User: How can an antibody grip a helical surface where exposed nonpolar side chains lie among charged ones, many of them acidic? The target is a DUF1871 domain-containing protein from Bacteroidales.

Target sequence: MDKVSEDINHILAKWDPIGVGENIATDEYKGYIPMILHLLPNRQELMEYLENVLMNEMGLDYNSNNKNHLYDLQKICNSLIEIYQNHKK

Starting antibody Fv: VH: QVQLQQSGPRLVRPSQTLSLTCAISGDSVSRRFIIWSWIRQSPSRGLEWLGRTLLGSEWRNEYAVSVKSRITVNPDTSRNQFTLQLNSVTPEDTALYYCARIPLNIYSDRSFYWGQGTLVTVSS VL: QSALTQPASVSGSPGQSITISCTGTSSDVLDKDLVTWYQQHPDKAPKVLLYYVSERLSGVSSRFSGSKSGNTASLTISGLQAEDQADYHCSSFTDDKKLVFGGGTKLTVL

Modelled complex:
């Protein structure tokens, strides 16, 4: 796995929205990295993708009208965009 | 299971518009975050990506620079298909044309699907 | 001219291992792990073997493996068999989200 993908995986595993725990989280979210890479650095598309993942792939009770849910996701997206932009330098 | 069935003319005259259709069964063109692409192949240029459409909150298109001024890729949700239009064709556009479904999520649906191919000849 | 360079041909004998390279020719290609490998037999559509550098699709033999170092991705076929004789292509995405293919490699099994 290249360095940008490793950094993305670290963010996703630490986020661990399903709550599988650190032993499993390092492998649980790798499958979402290809589309994340494709959408970066577009914030709107990345937000839309991750919302779709939370609700439809993971089956979680994400609601964009819930300010806490939205804020949590925005922080993840900001971290992913920052990683991408640092690797472009 | 997913199948991509192509249709369209095999002979097109120079300066006319090449139009191809890719009908989808076993999936929906409206599935979000799937790349629906057109790709062509010729002996001189090999595999050449032409363009794609992708549904997020709205349809978003990307096109190859070489054809950007002449190409349109359109989804058709009512017929569950997507189309290629390539305007002002020349003999250089003679190629075997493929449509393809490209999923970039390896967990939910990892399958790549290609249409059967349509050999299009552009000549007088 | 392709932004991804592959050798035009490679050959090997049954049972050997061979490696096909795919090298980015511009600074905005292959800086990410969005690499896909395709096998194409005559008169057939390409079939995806690997994507995301090394992830095998279901039903693809473990004899096919992938790696990437710097700006070069590699497909390795171990235990070469007669049915592996085909054209092999790589693809990746540019920074502005355009898909590009390598020129293709013809594998001959001797």
């Amino acid at each position: 796995m290249d360095k940008v993908s490793e950094d993305i995986n670290h963010i996703l595993a630490k986020w661990d929205p399903i709550g599988v725990g650190e032993n499993i989280a390092t492998d649980e979210y790798k499958g979402y990295i290809p589309m994340i890479l494709h959408l970066l650095p577009n914030r709107q598309e990345l937000m839309e993708y991750l919302e779709n993942v939370l609700m439809n792939e993971m089956g979680l009770d994400y609601n964009s009208n819930n300010k806490n849910h939205l804020y949590d996701l925005q922080k993840i997206c900001n971290s992913l965009i920052e990683i991408y932009q640092n690797h472009k330098k | 299971q997913v199948q991509l069935q192509q249709s369209g003319p095999r002979l097109v005259r120079p300066s006319q518009t090449l139009s191809l259709t890719c009908a989808i069964s076993g999936d929906s063109v409206s599935r979000r975050f799937i790349i629906w692409s057109w790709i062509r192949q010729s002996p001189s240029r090999g595999l050449e990506w032409l363009g794609r459409t992708l549904l997020g909150s709205e349809w978003r298109n990307e096109y190859a620079v070489s054809v950007k001024s002449r190409i349109t890729v359109n989804p058709d949700t009512s017929r569950n298909q997507f189309t290629l239009q390539l305007n002002s064709v020349t003999p250089e556009d003679t190629a075997l044309y493929y449509c393809a479904r490209i999923p970039l999520n390896i967990y939910s649906d990892r399958s790549f699907y290609w249409g059967q191919g349509t050999l299009v000849t552009v000549s007088s | 001219q392709s932004a991804l360079t592959q050798p035009a041909s490679v050959s090997g004998s049954p049972g050997q291992s061979i490696t096909i390279s795919c090298t980015g020719t511009s600074s905005d290609v292959l800086d990410k792990d969005l690499v896909t490998w395709y096998q194409q037999h005559p008169d057939k559509a390409p079939k995806v073997l690997l994507y995301y550098v090394s992830e095998r699709l279901s039903g693809v033999s473990s004899r096919f493996s992938g790696s990437k170092s710097g700006n070069t991705a590699s497909l390795t076929i171990s235990g070469l068999q007669a049915e592996d004789q085909a054209d092999y292509h790589c693809s990746s995405f540019t920074d502005d989200k355009k898909l590009v293919f390598g020129g293709g490699t013809k594998l001959t099994v001797l």

Expert: It has to cover nonpolar surface while leaving polar groups with partners or access to water. All structures and binding effects here are computed, and none has been tested experimentally. H: and L: mark the binder's heavy and light chains, each numbered sequentially, and target residues have no prefix. Each variant is built on and compared with the reference, the best design so far.

User: What about isoleucine in place of H:Leu54, asparagine in place of L:Asp33 and tyrosine in place of L:Lys97?

Expert: H:Leu54 grazes Met35 and His38, L:Asp33 hydrogen-bonds with Asp2 despite their like charges, and L:Lys97 bonds to the backbone of His38 and Leu40. The variant is predicted to bind worse. It cannot be placed reliably, and no single swap can be blamed.

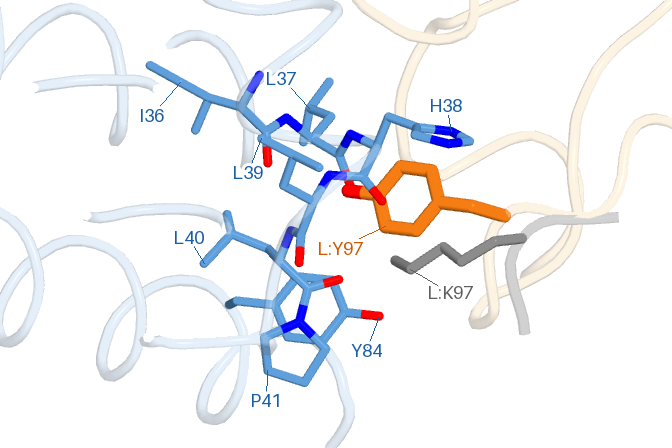
Tyrosine (orange) in place of L:Lys97 (gray), overlaid on the reference pose near target His38 and Leu40 (blue). The close-ups each come from a single predicted structure, whose polar contacts are dashed; the discussion ignores those that don't recur across predictions.

User: And serine in place of L:Asp95?

Expert: This aspartate forms a salt bridge with Lys88. Predicted binding is reduced. The new pose is uncertain, but losing the charge pair is a plausible cause.

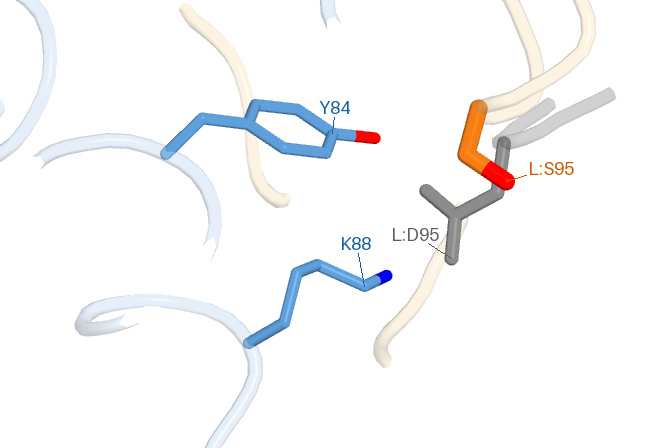
Serine in place of L:Asp95, overlaid on the reference pose beside Tyr84 and Lys88.

User: What does glutamate in place of L:Lys97 do?

Expert: The lysine rests against His38 as well as making its backbone bonds. This variant is a far better predicted binder and becomes the reference. The glutamate still touches His38, while L:Lys32 gains hydrogen bonds to the backbone of Leu37, His38 and Leu40, and H:Arg52 loses its bond to His38. Carbonyls at a helix end suit a positive group, and removing one lysine may let the other settle there.

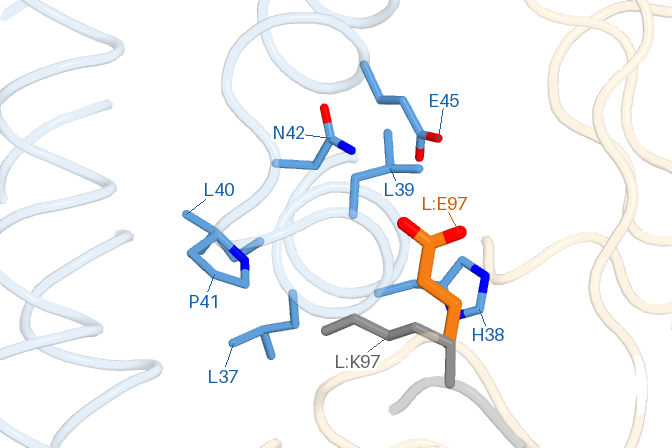
Glutamate in place of L:Lys97, with Leu37, His38, Leu40 and Glu45.

User: How about tyrosine in place of H:Ile35?

Expert: The isoleucine sits against His38. Predicted binding is greatly reduced, and no dependable pose emerges. The ring may be too bulky for this space.

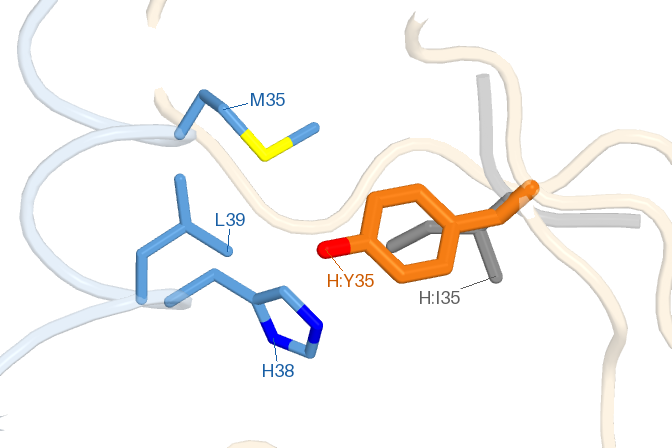
Tyrosine in place of H:Ile35, overlaid on the reference pose near Met35, His38 and Leu39.

User: Suppose we have lysine in place of H:Ser57, serine in place of H:Ile106 and lysine in place of L:Asp31?

Expert: H:Ser57 touches Glu48 and bonds to it through its own backbone, H:Ile106 lies against Gly31 and Pro34, and L:Asp31 pairs with Lys88. Predicted binding is improved, so all three swaps enter the reference. H:Lys57 keeps the Glu48 contacts, H:Ser106 only brushes Gly31, and L:Lys31 lies along Tyr84 and the like-charged Lys88. Elsewhere, the H:Asn105 backbone bonds to Tyr49 and L:Asp95 meets Tyr84. These gains may outweigh the lost salt bridge, though the credit cannot be divided.

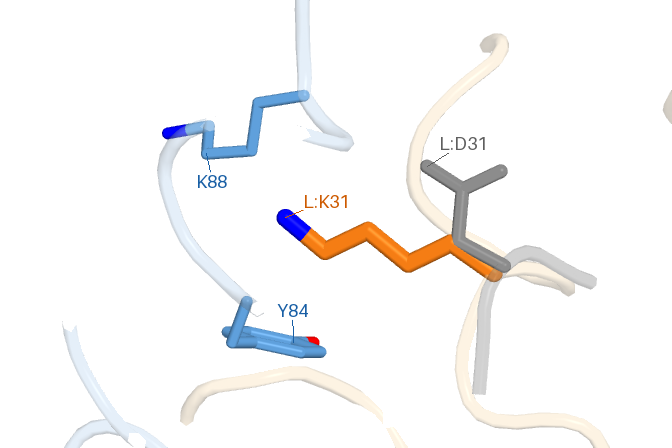
Lysine in place of L:Asp31, with Tyr84 and Lys88.

User: What happens with lysine in place of L:Phe93?

Expert: The phenylalanine ring leans on His38. The variant is predicted to bind much worse. Lysine still reaches His38, but L:Glu97 loses that contact, and L:Lys31 and L:Asp95 leave Tyr84. The ring probably supports the packing around it.

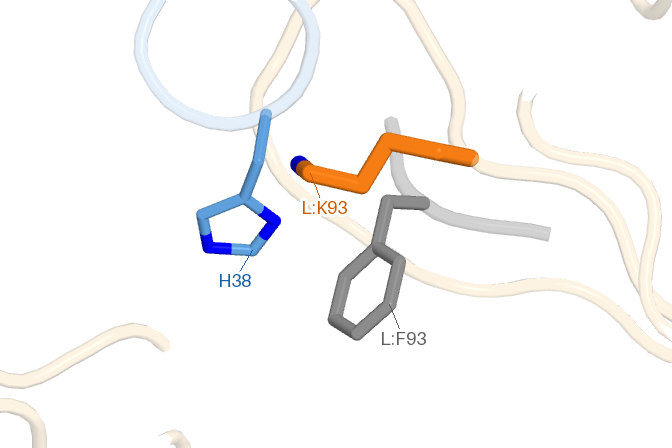
Lysine in place of L:Phe93, beside His38.

User: And leucine in place of H:Arg32, arginine in place of H:Phe33 and serine in place of H:Ile35?

Expert: H:Arg32 skims Asn52 and Asn56, H:Phe33 nestles among Met35, Leu39, Glu48, Tyr49 and Asn52, and H:Ile35 meets His38. This is a far poorer predicted binder, with no trustworthy pose. Losing nonpolar packing from this loop is a likely contributor.

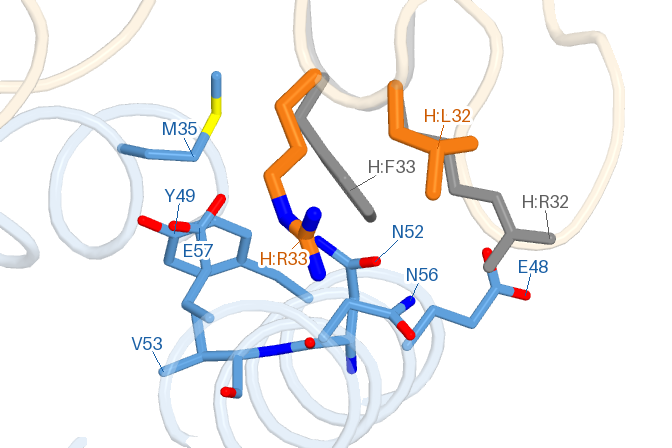
Arginine in place of H:Phe33 and leucine in place of H:Arg32, overlaid on the reference pose near Met35, Tyr49 and Asn52.

User: What of valine in place of H:Ile35 with histidine in place of H:Leu104?

Expert: Both original residues touch His38, and H:Leu104 also covers Pro34 and Met35, sharing a backbone hydrogen bond with the latter. Predicted binding is sharply reduced, and the placement is unresolved. A shorter side chain and a more polar one may cover this patch badly, but either could dominate.

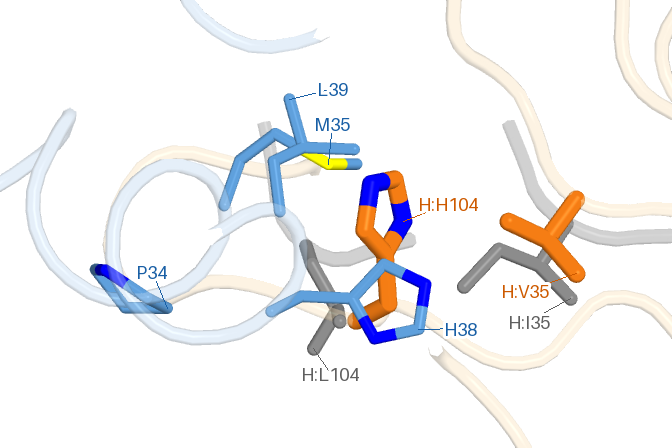
Histidine in place of H:Leu104 and valine in place of H:Ile35, overlaid on the reference pose near Pro34, Met35 and His38.

User: How does arginine in place of L:Leu34 fare?

Expert: The leucine contacts Pro34, Leu37 and His38. With arginine, the antibody is predicted to bind far worse. No reliable pose results, but a long, charged side chain probably suits this largely nonpolar spot poorly.

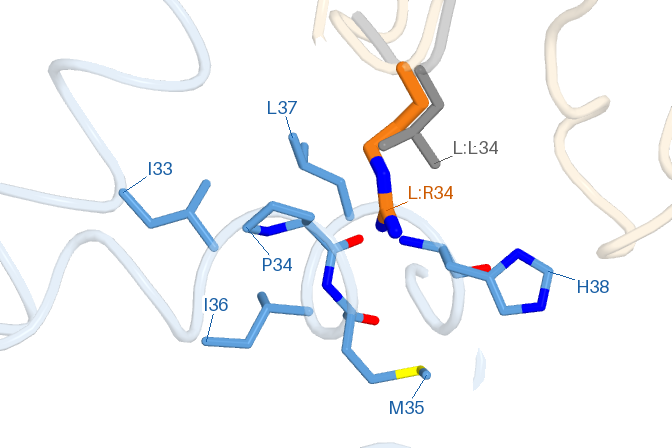
Arginine in place of L:Leu34, overlaid on the reference pose near Pro34, Leu37 and His38.

User: Consider asparagine in place of H:Arg60, valine in place of H:Leu104 and leucine in place of L:Phe93.

Expert: H:Arg60 touches Glu45 and forms a salt bridge with Glu48, H:Leu104 covers Pro34, Met35 and His38, and L:Phe93 adjoins His38. Predicted binding is greatly reduced, leaving the geometry uncertain. The lost charge and the smaller side chains around His38 could each contribute.

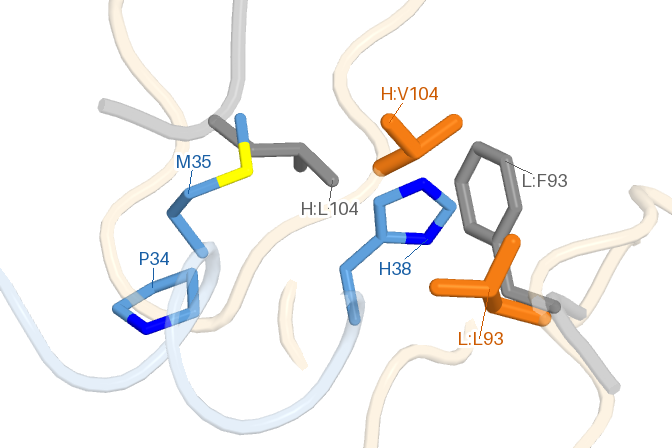
Valine in place of H:Leu104 and leucine in place of L:Phe93, overlaid on the reference pose near Pro34, Met35 and His38.

User: What about isoleucine in place of L:Leu34?

Expert: Leucine here spans Pro34, Leu37 and His38. Its isomer gives a poorer predicted binder. Isoleucine keeps Leu37 and His38 but loses Pro34, suggesting that shape matters as well as nonpolar character.

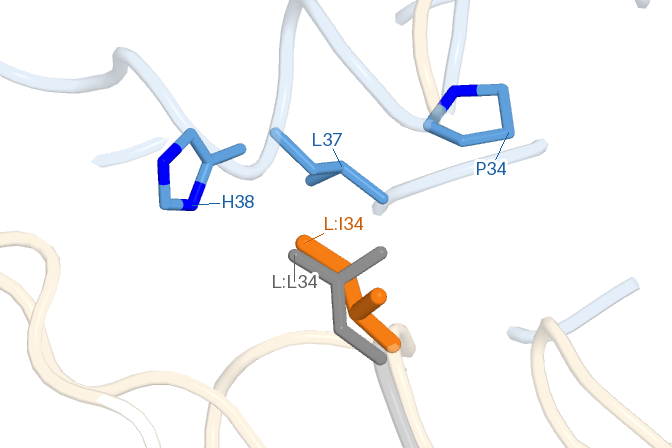
Isoleucine in place of L:Leu34, with Pro34, Leu37 and His38.

User: And arginine in place of H:Phe33 with tryptophan in place of L:Tyr52?

Expert: H:Phe33 occupies the patch around Met35 and Tyr49, while L:Tyr52 hydrogen-bonds to Ser5 and rests on Pro34 and Leu37. The variant is predicted to bind much worse, and its contacts cannot be assigned. Arginine may fit the patch badly, and tryptophan lacks the tyrosine hydroxyl, but neither effect is isolated.

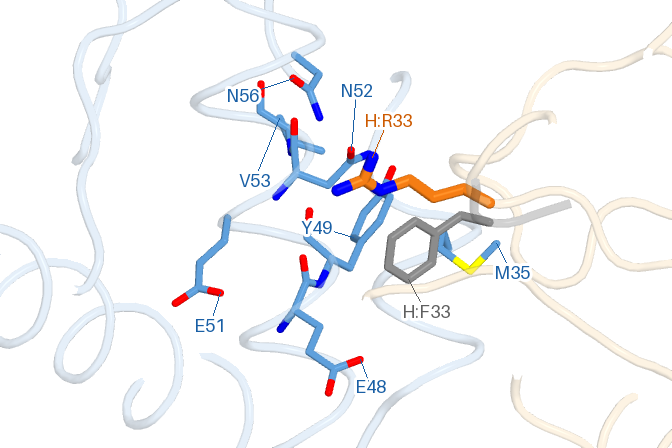
Arginine in place of H:Phe33, overlaid on the reference pose near Met35, Glu48, Tyr49 and Asn52.

User: What follows from glutamine in place of H:Phe33, alanine in place of H:Asn105 and glutamine in place of L:Phe93?

Expert: The rings meet the Met35 patch and His38 respectively, and the H:Asn105 backbone bonds to Tyr49. The result is a much poorer predicted binder without a settled pose. Trading both rings for polar amides plausibly removes important packing.

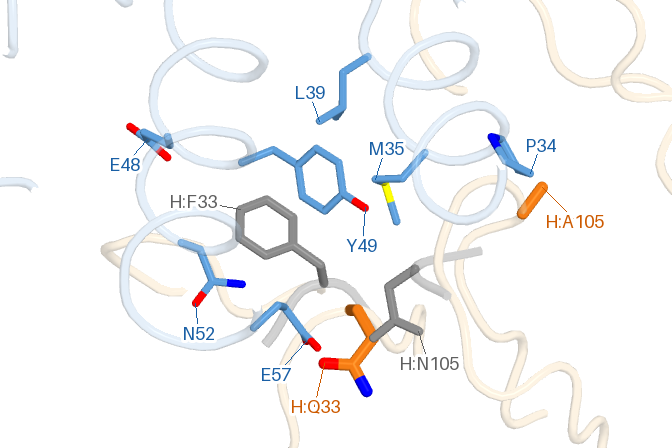
Glutamine in place of H:Phe33 and alanine in place of H:Asn105, overlaid on the reference pose near Met35, Tyr49 and Glu57.

User: How about tyrosine in place of H:Arg60, isoleucine in place of L:Lys32 and lysine in place of L:Asp33?

Expert: H:Arg60 pairs with Glu48, L:Lys32 bonds to the backbone of Leu37, His38 and Leu40, and L:Asp33 touches Asp2 and bonds to Ser5. Predicted binding is greatly reduced. The antibody shifts: H:Tyr60 meets Val20, Ile24 and Glu28, L:Lys33 pairs with Asp72, and L:Ile32 has no lasting partner. H:Phe33 leaves Met35 and Leu39. The replaced polar contacts may help hold the original alignment.

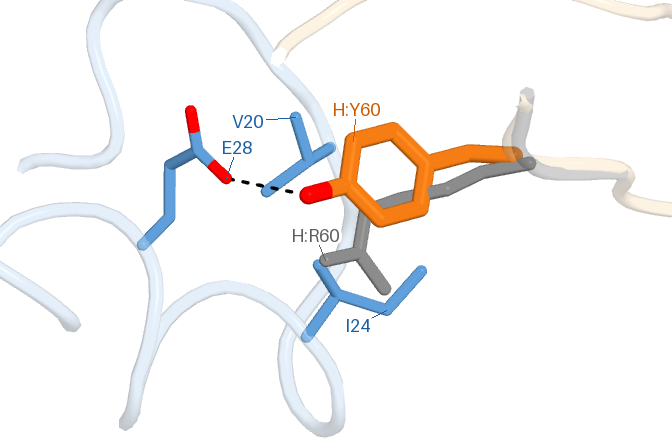
Tyrosine in place of H:Arg60 near Val20, Ile24 and Glu28, with the reference binder overlaid on the new pose.

User: What about asparagine in place of H:Glu58 and proline in place of H:Arg110?

Expert: Neither original residue touches the target consistently. The variant is predicted to bind better and becomes the reference. The new residues make no steady contact either, but H:Tyr107 gains a bond to the Glu28 backbone and trades packing against Lys30 for Tyr32, while H:Asn105 loses its backbone bond to Tyr49. Proline might reshape that loop, though the contacts do not clearly explain the gain.

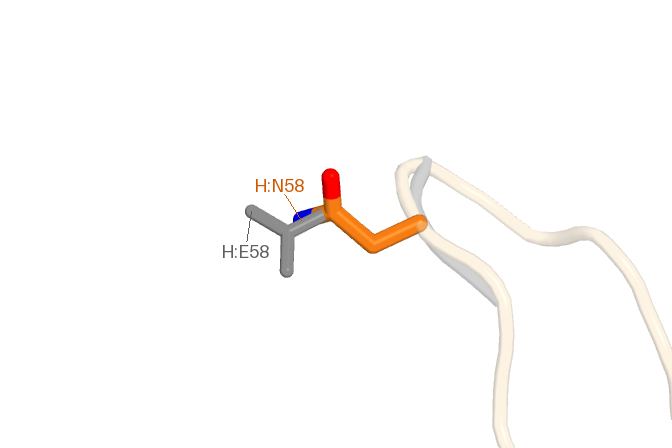
Asparagine in place of H:Glu58, with no target residue near enough to draw.

User: On this reference, what does lysine in place of L:Phe93 do?

Expert: The ring still lies against His38. Predicted binding is again greatly reduced, this time without a dependable pose. That strengthens the inference that a flexible, charged side chain cannot stand in for this ring.

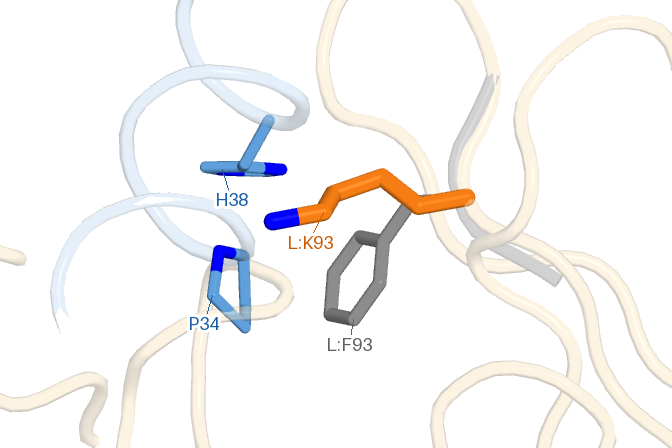
Lysine in place of L:Phe93, overlaid on the reference pose near Pro34 and His38.

User: And tyrosine in place of L:Leu34?

Expert: The leucine still covers Pro34, Leu37 and His38. Tyrosine makes a far poorer predicted binder whose placement is unclear. Together with arginine and isoleucine, it suggests a space closely fitted to leucine.

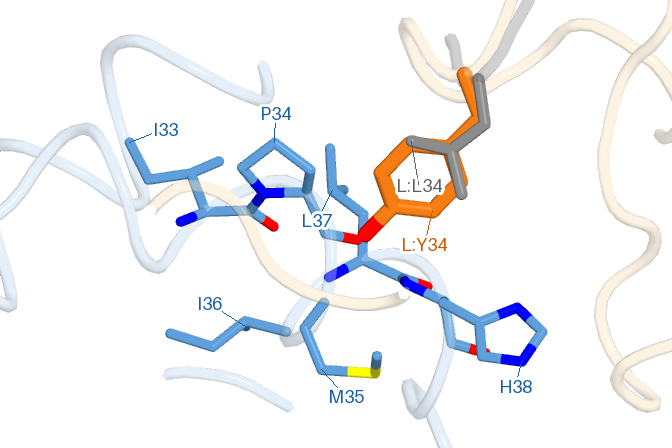
Tyrosine in place of L:Leu34, overlaid on the reference pose near Pro34, Leu37 and His38.

User: Which design is best overall?

Expert: It is the reference carrying H:Lys57, H:Asn58, H:Ser106, H:Pro110, L:Lys31 and L:Glu97. It is predicted to bind far better than the start, with a confidently modeled interface.

Its sequence: VH: QVQLQQSGPRLVRPSQTLSLTCAISGDSVSRRFIIWSWIRQSPSRGLEWLGRTLLGKNWRNEYAVSVKSRITVNPDTSRNQFTLQLNSVTPEDTALYYCARIPLNSYSDPSFYWGQGTLVTVSS VL: QSALTQPASVSGSPGQSITISCTGTSSDVLKKDLVTWYQQHPDKAPKVLLYYVSERLSGVSSRFSGSKSGNTASLTISGLQAEDQADYHCSSFTDDEKLVFGGGTKLTVL

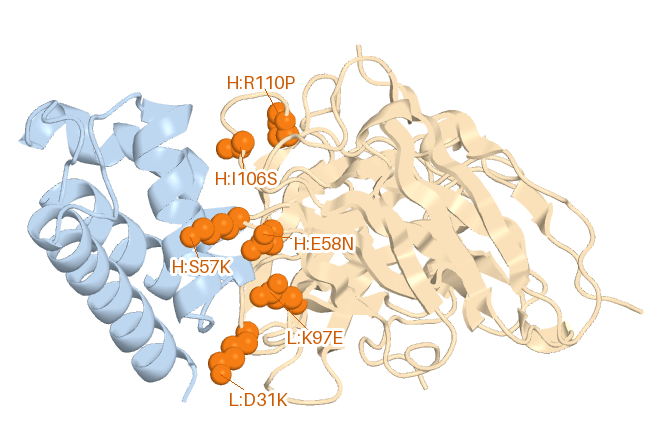
The whole final complex, with the target pale blue, the binder pale orange and side chains that differ from the start as orange spheres.

User: What does this target want from a binder?

Expert: The predictions favor closely fitted nonpolar side chains along the helix from Pro34 to Leu39. Single swaps support leucine at L:34, phenylalanine at L:93 and isoleucine at H:35, all touching His38. H:Phe33 and H:Leu104 also appear central, although they change only alongside other residues.

Around that core, the favored design has glutamate at L:97, with L:Lys32 bonding to the backbone at the helix end. H:Arg60 pairs with Glu45 and Glu48, L:Tyr52 bonds to Ser5, and H:Tyr107 bonds to the backbone around Gly31. Charge matching alone is a weak guide, since L:Glu97 sits near Glu45 and L:Lys31 beside Lys88. The predictions argue against putting charge, extra bulk or different branching into the nonpolar positions around His38.